# Fitting a helical minibinder to a DUF4376 protein

How can a small binder cover exposed leucines and alanines while accommodating the glutamines and charged side chains beside them? That is the problem posed by this largely helical site on a DUF4376 domain-containing protein from Pyramidobacter.

Target sequence: MYENLTRNLDGSYSFTKNGYPYNCPNMGEWELSGEYAAVHAYALEHPDEVTIEPEPDPPTLEELKAAKRVEILAARDAAIRTGTMWQGHPIWTDGDAQRLALSVMAAPTLAAAVGSPETVPYPTWTCKDGFVIQLDEAYATDLCLTIQTYVTAMYNAAAELLTQVAAAQSAEDLAAIVWPETFIG

Starting binder: MSKKEKLQKVLARFEKVFKVFSAFQEIFELRAEAGDDDGDDELEEYYELFSKVFPVLLKQLYEILNE

Structure prediction before any mutation:
């Protein structure tokens, strides 16, 4: 006797028998016990005793928009973590790289304020591929502006796509909104 | 080094530092406007650094001009 008999979406049956829960999948020609055939036959003969697992509701347009927004913002953040090219080498452009680059730009001025030697050299910069460049004022400035330009471009690209998401009127509209293939420097 | 050469060097550095700081302010404002709690902390750190750096540059200019 099958109690709490449910026909699941995958075609299996869930039920209680002698106080124990079971799940009986359709094994087809691999069925060795006849259990599925028995419970399926019982279900066909006793339709009033069978609960049909409901289909999940399809996502609403607003749910699809929310998912697309998350996708776009994740892609923006991934592009910023990947970085861009500077002086023929890949560099980090993430939050830590941004803060470090800004500190490098400030360092000679701050050192001068505390009575350090007249000239405090800029540090070296280690690129993502391990290449090391000795910075001077021109290189430090160019590094900082390269990082800023790239990060701002990623934010602007995402903002443009998010404007398109807001204007979308269908799942088809949303599917056409994609992050540019690669924005890797 | 002449007064003119000193002034030119400090002004050139001021220009580059200001350009970089202004550019980074744009990023930090974008993140803060997104409502991320870390964005407000990031802007505060930026303004603290700005407030340490630019008075030093201005003092250097003032001292050269009054030599």
């Amino acid at each position: 006797m099958y109690e709490n008999l449910t026909r699941n979406l995958d075609g299996s049956y869930s039920f209680t028998k002698n106080g124990y829960p079971y799940n009986c999948p359709n094994m087809g020609e691999w069925e060795l016990s006849g259990e599925y055939a028995a419970v399926h036959a019982y279900a066909l003969e006793h339709p009033d005793e069978v609960t049909i697992e409901p289909e999940p509701d399809p996502p609403t347009l607003e749910e699809l928009k929310a998912a697309k927004r998350v996708e776009i913002l994740a892609a923006r953040d991934a592009a910023i973590r990947t970085g861009t090219m500077w002086q023929g080498h890949p560099i980090w452009t993430d939050g830590d790289a941004q803060r470090l680059a800004l500190s490098v730009m400030a360092a000679p001025t701050l050192a001068a304020a505390v009575g350090s030697p007249e000239t405090v050299p800029y540090p070296t910069w280690t690129c993502k591929d391990g290449f090391v460049i000795q910075l001077d004022e021109a290189y430090a400035t160019d590094l900082c502006l390269t990082i800023q330009t790239y990060v701002t471009a990623m934010y602007n690209a995402a903002a443009e796509l998010l404007t398109q998401v807001a204007a979308a009127q269908s799942a088809e509209d949303l599917a056409a909104i994609v992050w540019p293939e690669t924005f890797i420097g | 080094m002449s007064k003119k050469e000193k002034l030119q060097k400090v002004l050139a550095r001021f220009e580059k530092v200001f350009k970089v700081f202004s550019a980074f302010q744009e990023i930090f404002e974008l993140r803060a406007e997104a409502g991320d709690d870390d964005g407000d902390d990031e802007l505060e750190e930026y303004y603290e650094l700005f407030s340490k750096v630019f008075p030093v540059l201005l003092k250097q200019l003032y001292e050269i001009l009054n030599e």

Nothing here is measured: every structure and effect on binding is a model's prediction. Each trial mutates the best design so far and is compared with it. The binder has 67 residues, so higher numbers always belong to the target.

## The first helix and the patch around target Thr109

Does the p.Val20Phe + p.Leu57Tyr variant lose affinity for the target? Yes, a large loss is predicted. On the first helix, Phe20 meets the same Met105, Thr141, Cys144 and Leu145 as valine. On the second, Tyr57 adds a hydrogen bond to Thr109. However, binder Arg13 loses its salt bridge to Glu137. Extra bulk may shift the helices, though neither mutation can be blamed alone.

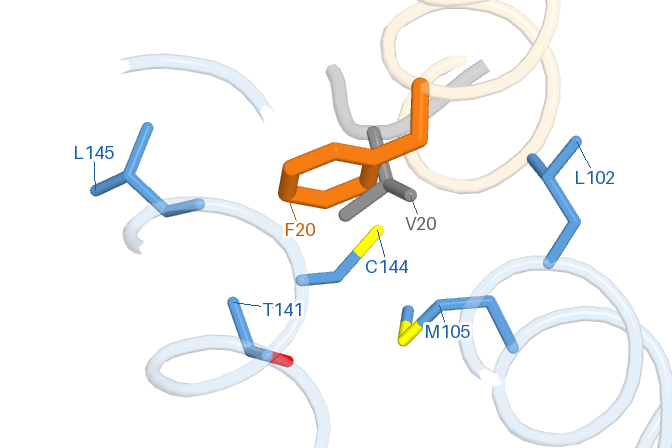
Binder p.Val20Phe beside Met105, Thr141, Cys144 and Leu145, with the old side chain gray, the new one orange and target residues blue. Here and below, any dashes link polar atoms that lie close in one sampled model; only those that persist from model to model count as bonds in the text.

Is p.Phe24Tyr + p.Leu30Tyr beneficial, detrimental or neutral? Neutral, by prediction. Tyr24 keeps the ring's contacts with Gln98, Leu102, Cys144 and Gln148 and hydrogen-bonds to the Cys144 backbone, while position 30 still rests against Tyr155. Binder Glu26 loses its hydrogen bond to Gln148, perhaps offsetting the gain.

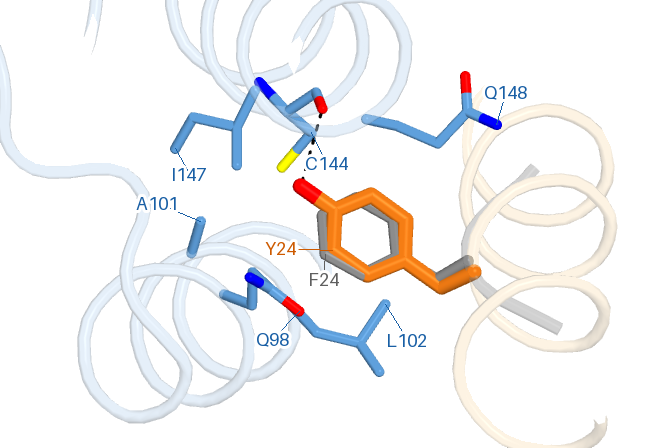
Binder p.Phe24Tyr among target Gln98, Leu102, Cys144 and Gln148.

If the binder carried p.Lys19Ala, would it bind more strongly? No, predicted binding stays about the same. Lysine lies against target Leu145 and alanine hardly reaches it, so that contact seems to matter little.

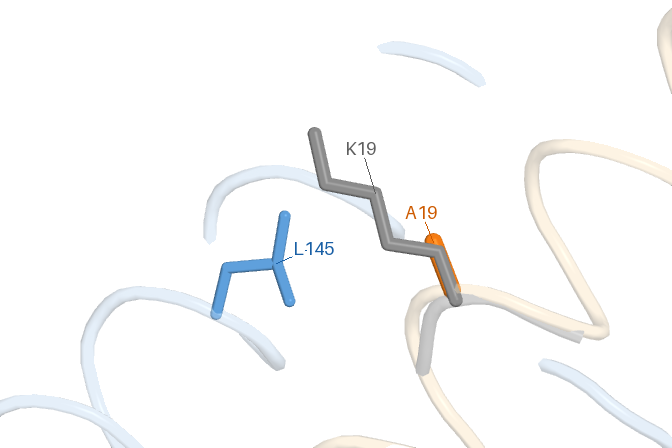
Binder p.Lys19Ala beside target Leu145.

In which direction does p.Arg31Tyr push binding? Nowhere; the prediction stays put. Like arginine, tyrosine hydrogen-bonds to Gln98 and leans on Tyr155, and it also reaches Val151. The positive charge appears dispensable.

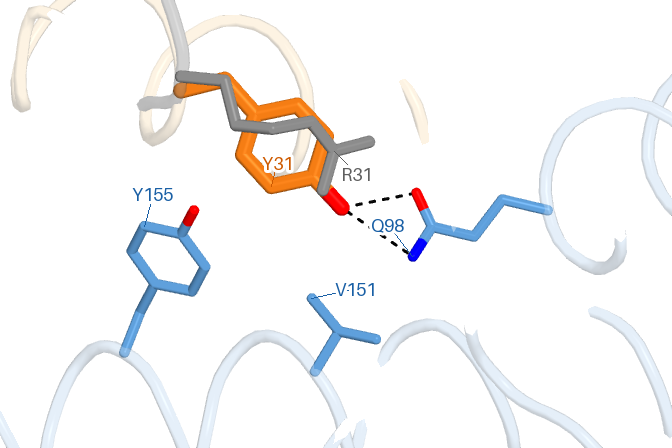
Binder p.Arg31Tyr with target Gln98, Val151 and Tyr155.

Does p.Leu57Ser cost affinity? Yes, the predicted loss is large. Leucine covers target Thr109, which the small, polar serine only grazes. Nonpolar packing probably matters here, and may also help hold the binder's helices together.

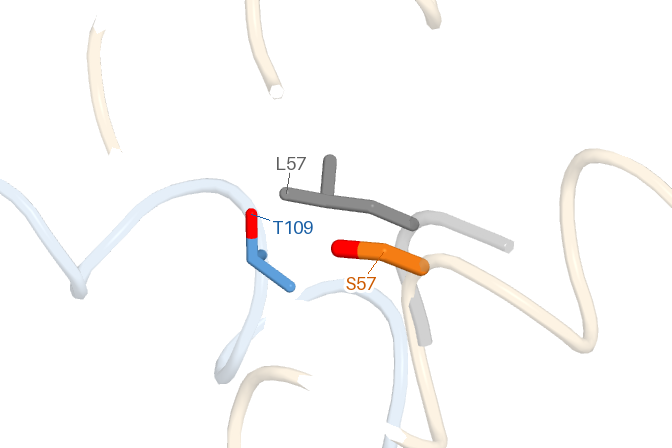
Binder p.Leu57Ser beside target Thr109.

Which label suits p.Lys19Val + p.Ile27Leu: beneficial, detrimental or neutral? Beneficial, in the model. Val19 retains the Leu145 contact, while Leu27 adds Thr152 to isoleucine's partners, Gln148 and Val151. Binder Ala34 and Asp36 now reach Tyr155, although Glu26 gives up its hydrogen bond to Gln148. Leucine branches farther from the backbone, which may seat this end of the helix better. Both mutations are carried forward.

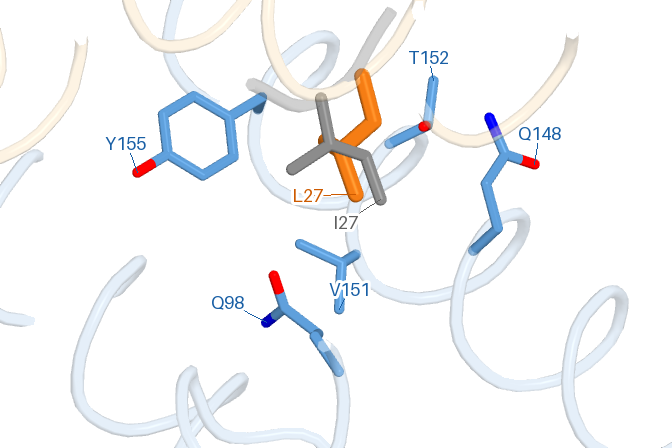
Binder p.Ile27Leu near target Gln148, Val151, Thr152 and Tyr155.

## The second helix and the interface margins

Would p.Leu43Lys strengthen binding? No, it is predicted to weaken greatly, and the model cannot place this variant reliably. Leu43, on the second helix, has no persistent target contact in this design, so contacts do not explain the result. A charge here may disturb the binder's own packing.

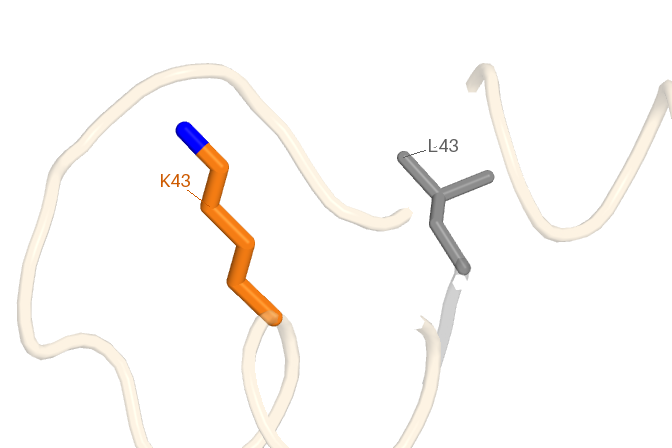
Binder p.Leu43Lys, with the variant laid onto the earlier design's pose.

Which way does p.Val56Ile move binding? Neither way, by prediction. Isoleucine keeps valine's contacts with Thr109 and Ala113 and extends to Leu110. There seems to be room for another carbon, but little reward.

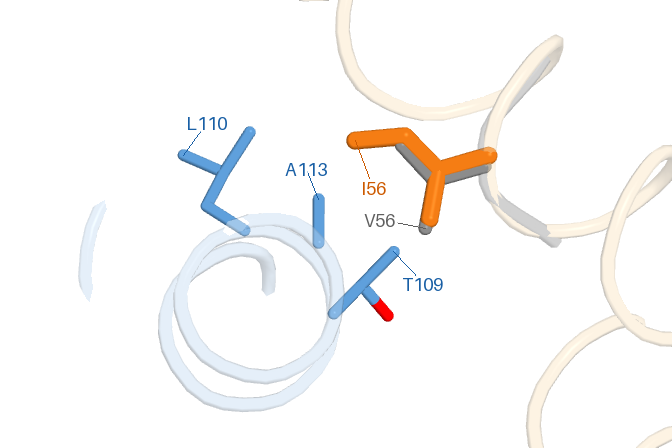
Binder p.Val56Ile against target Thr109, Leu110 and Ala113.

Does p.Val19Ala lose affinity? No, predicted affinity is preserved, although alanine withdraws almost entirely from Leu145. Since Leu27 is still present, it is the likelier source of the earlier pair's gain.

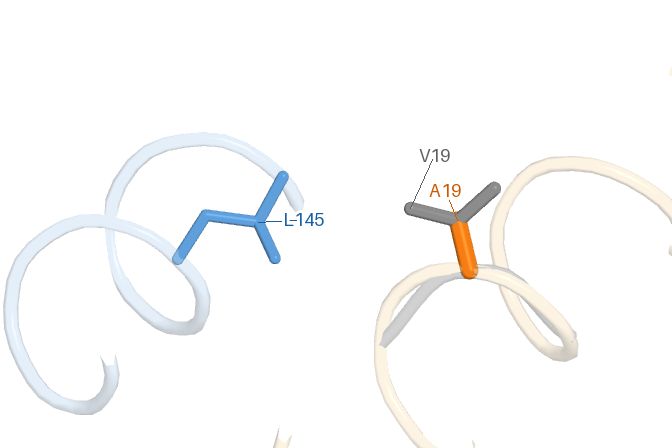
Binder p.Val19Ala beside target Leu145.

Is p.Phe24His + p.Leu57Met beneficial, detrimental or neutral? Strongly detrimental, the model predicts. The smaller, more polar His24 keeps Leu102 and Gln148 but loses Gln98 and Cys144, while Met57 still meets Thr109. A poorly filled pocket at position 24 is plausible, but the flexible methionine could also contribute.

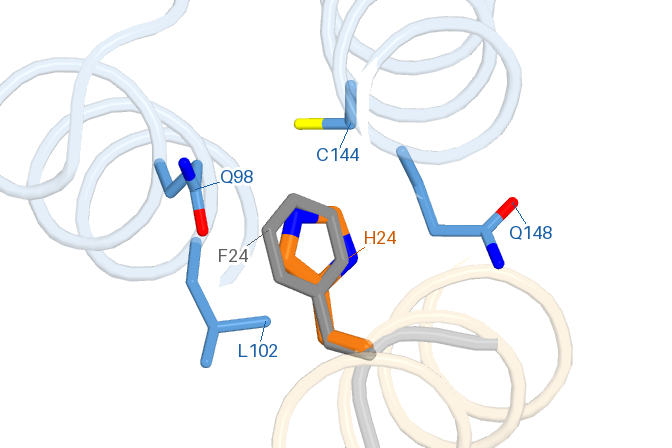
Binder p.Phe24His among target Gln98, Leu102, Cys144 and Gln148.

With p.Gln60Lys, would binding get stronger? No, it is expected to weaken sharply. Glutamine, late in the second helix, only brushes Thr109 and Ala112, and lysine holds no lasting contact. Elsewhere, binder Arg13 loses its salt bridge to Glu137 and Val19 leaves Leu145. The small local change hardly explains the loss, which may reflect a shifted pose.

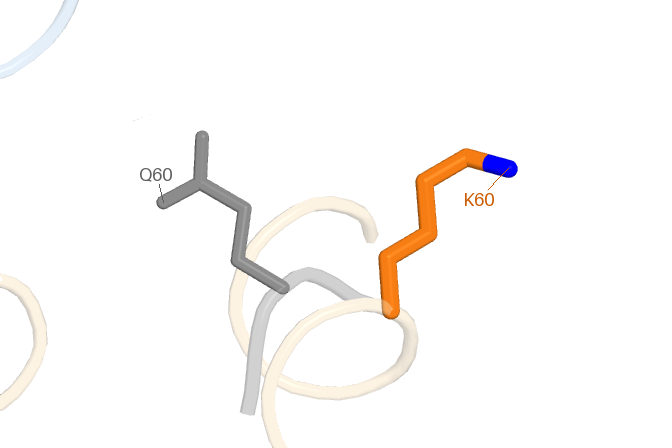
Binder p.Gln60Lys, with the old binder laid onto the new pose.

Where does p.Asp38Glu + p.Glu48Lys push binding? Nowhere, according to the model. Position 38 lies in the loop and position 48 on the second helix. Neither engages the target steadily before or after, which probably explains why even a charge reversal is tolerated.

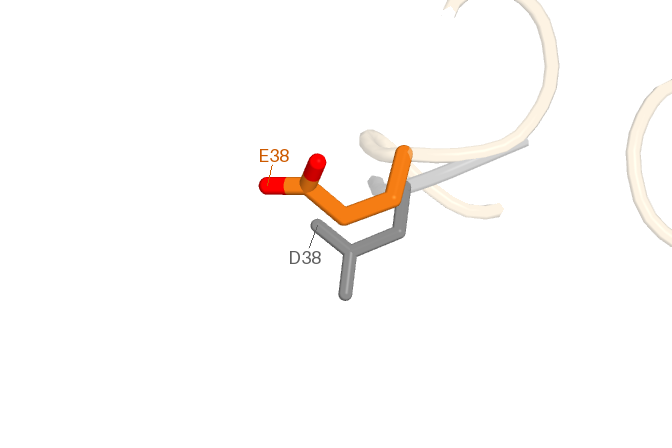
Binder p.Asp38Glu, with no target residue close enough to draw.

## Around target Arg99, Met105 and Thr152

Does p.Tyr46Glu lose affinity? No, it gains predicted affinity. Tyrosine on the second helix only skims Leu102, whereas glutamate settles against Arg99 and Ser103. An acid plausibly suits this polar, positive patch, although Glu46 itself shows no salt bridge. Farther away, binder Arg13 gains a hydrogen bond to Thr109 and Lys16 a salt bridge to Glu137, while Phe21 and Phe28 leave Leu102, so the benefit may involve a wider reseating. This mutation is carried forward.

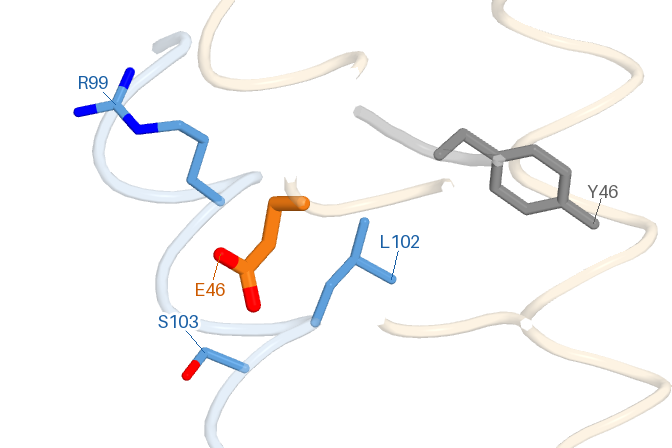
Binder p.Tyr46Glu near target Arg99, Leu102 and Ser103, with the old binder laid onto the new pose.

Would you call p.Phe50Met beneficial, detrimental or neutral? The prediction is neutral. Both side chains reach from the second helix to Leu102, Met105 and Ala106, suggesting that this patch needs nonpolar bulk but not necessarily a ring.

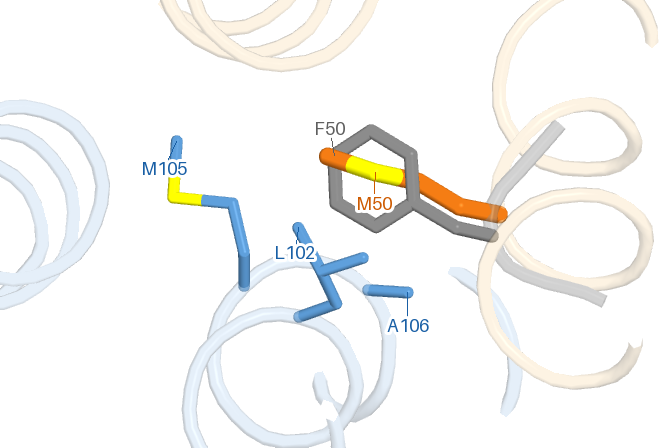
Binder p.Phe50Met against target Leu102, Met105 and Ala106.

If the binder carried p.Leu30Ala, would it hold more tightly? No, modelled binding stays about the same. Leucine rests on Thr152, while alanine makes only glancing contact there and with Tyr155 and Asn156. Binder Leu27 shifts from Gln148 to Thr152 and Tyr155, perhaps compensating.

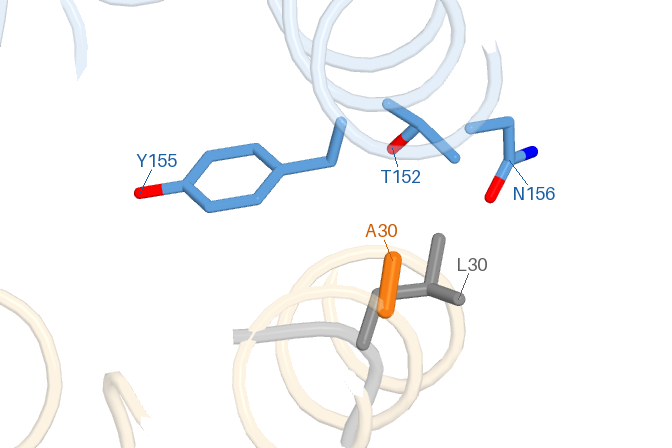
Binder p.Leu30Ala near target Thr152, Tyr155 and Asn156.

In which direction does p.Val20Ser + p.Leu43Val push binding? Steeply downward, in the model. Ser20 keeps Met105 and Cys144 but loses Leu145, placing a hydroxyl in a nonpolar patch. Leu43 by now lies against Gln98 and Arg99, contacts the shorter valine cannot sustain. Either mutation could be responsible, or both.

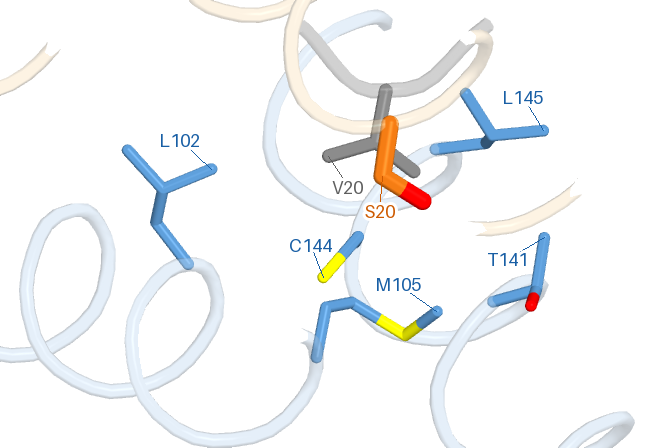
Binder p.Val20Ser among target Met105, Cys144 and Leu145.

## What the target asks of a binder

The best design overall carries p.Lys19Val + p.Ile27Leu + p.Tyr46Glu. It is predicted to bind better than the start, and its interface is modelled with confidence.

Final binder: MSKKEKLQKVLARFEKVFVVFSAFQELFELRAEAGDDDGDDELEEEYELFSKVFPVLLKQLYEILNE

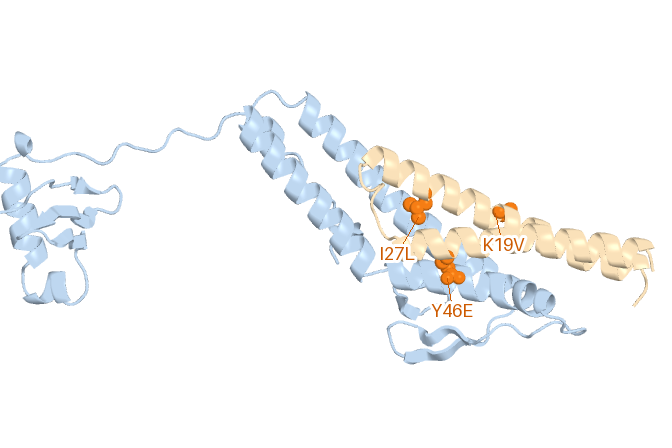
The final complex, with the target pale blue, the binder pale orange and side chains that differ from the start as orange spheres.

The predictions favor a nonpolar center. On the binder's first helix, that means valine at 20 against Met105, Cys144 and Leu145, phenylalanine or tyrosine at 24 between Leu102 and Gln148, and leucine at 27 against Gln148 and Val151. On the second, it means leucine at 43, phenylalanine or methionine at 50, and aliphatic side chains at 53, 56 and 57 around Thr109.

At the edges, they favor glutamate at 46 beside Arg99 and Ser103. The best design also pairs binder Arg13 and Lys16 with Glu137, Asp36 with Arg76, and Glu42 with Arg99, though no trial mutates these binder residues. Positions 19, 30, 31, 38 and 48 tolerate the substitutions tried.

The predictions argue most clearly against serine at 57 and lysine at 43 or 60. Phenylalanine or serine at 20, histidine at 24, valine at 43, and tyrosine or methionine at 57 are also suspect, but each is tried only as part of a pair.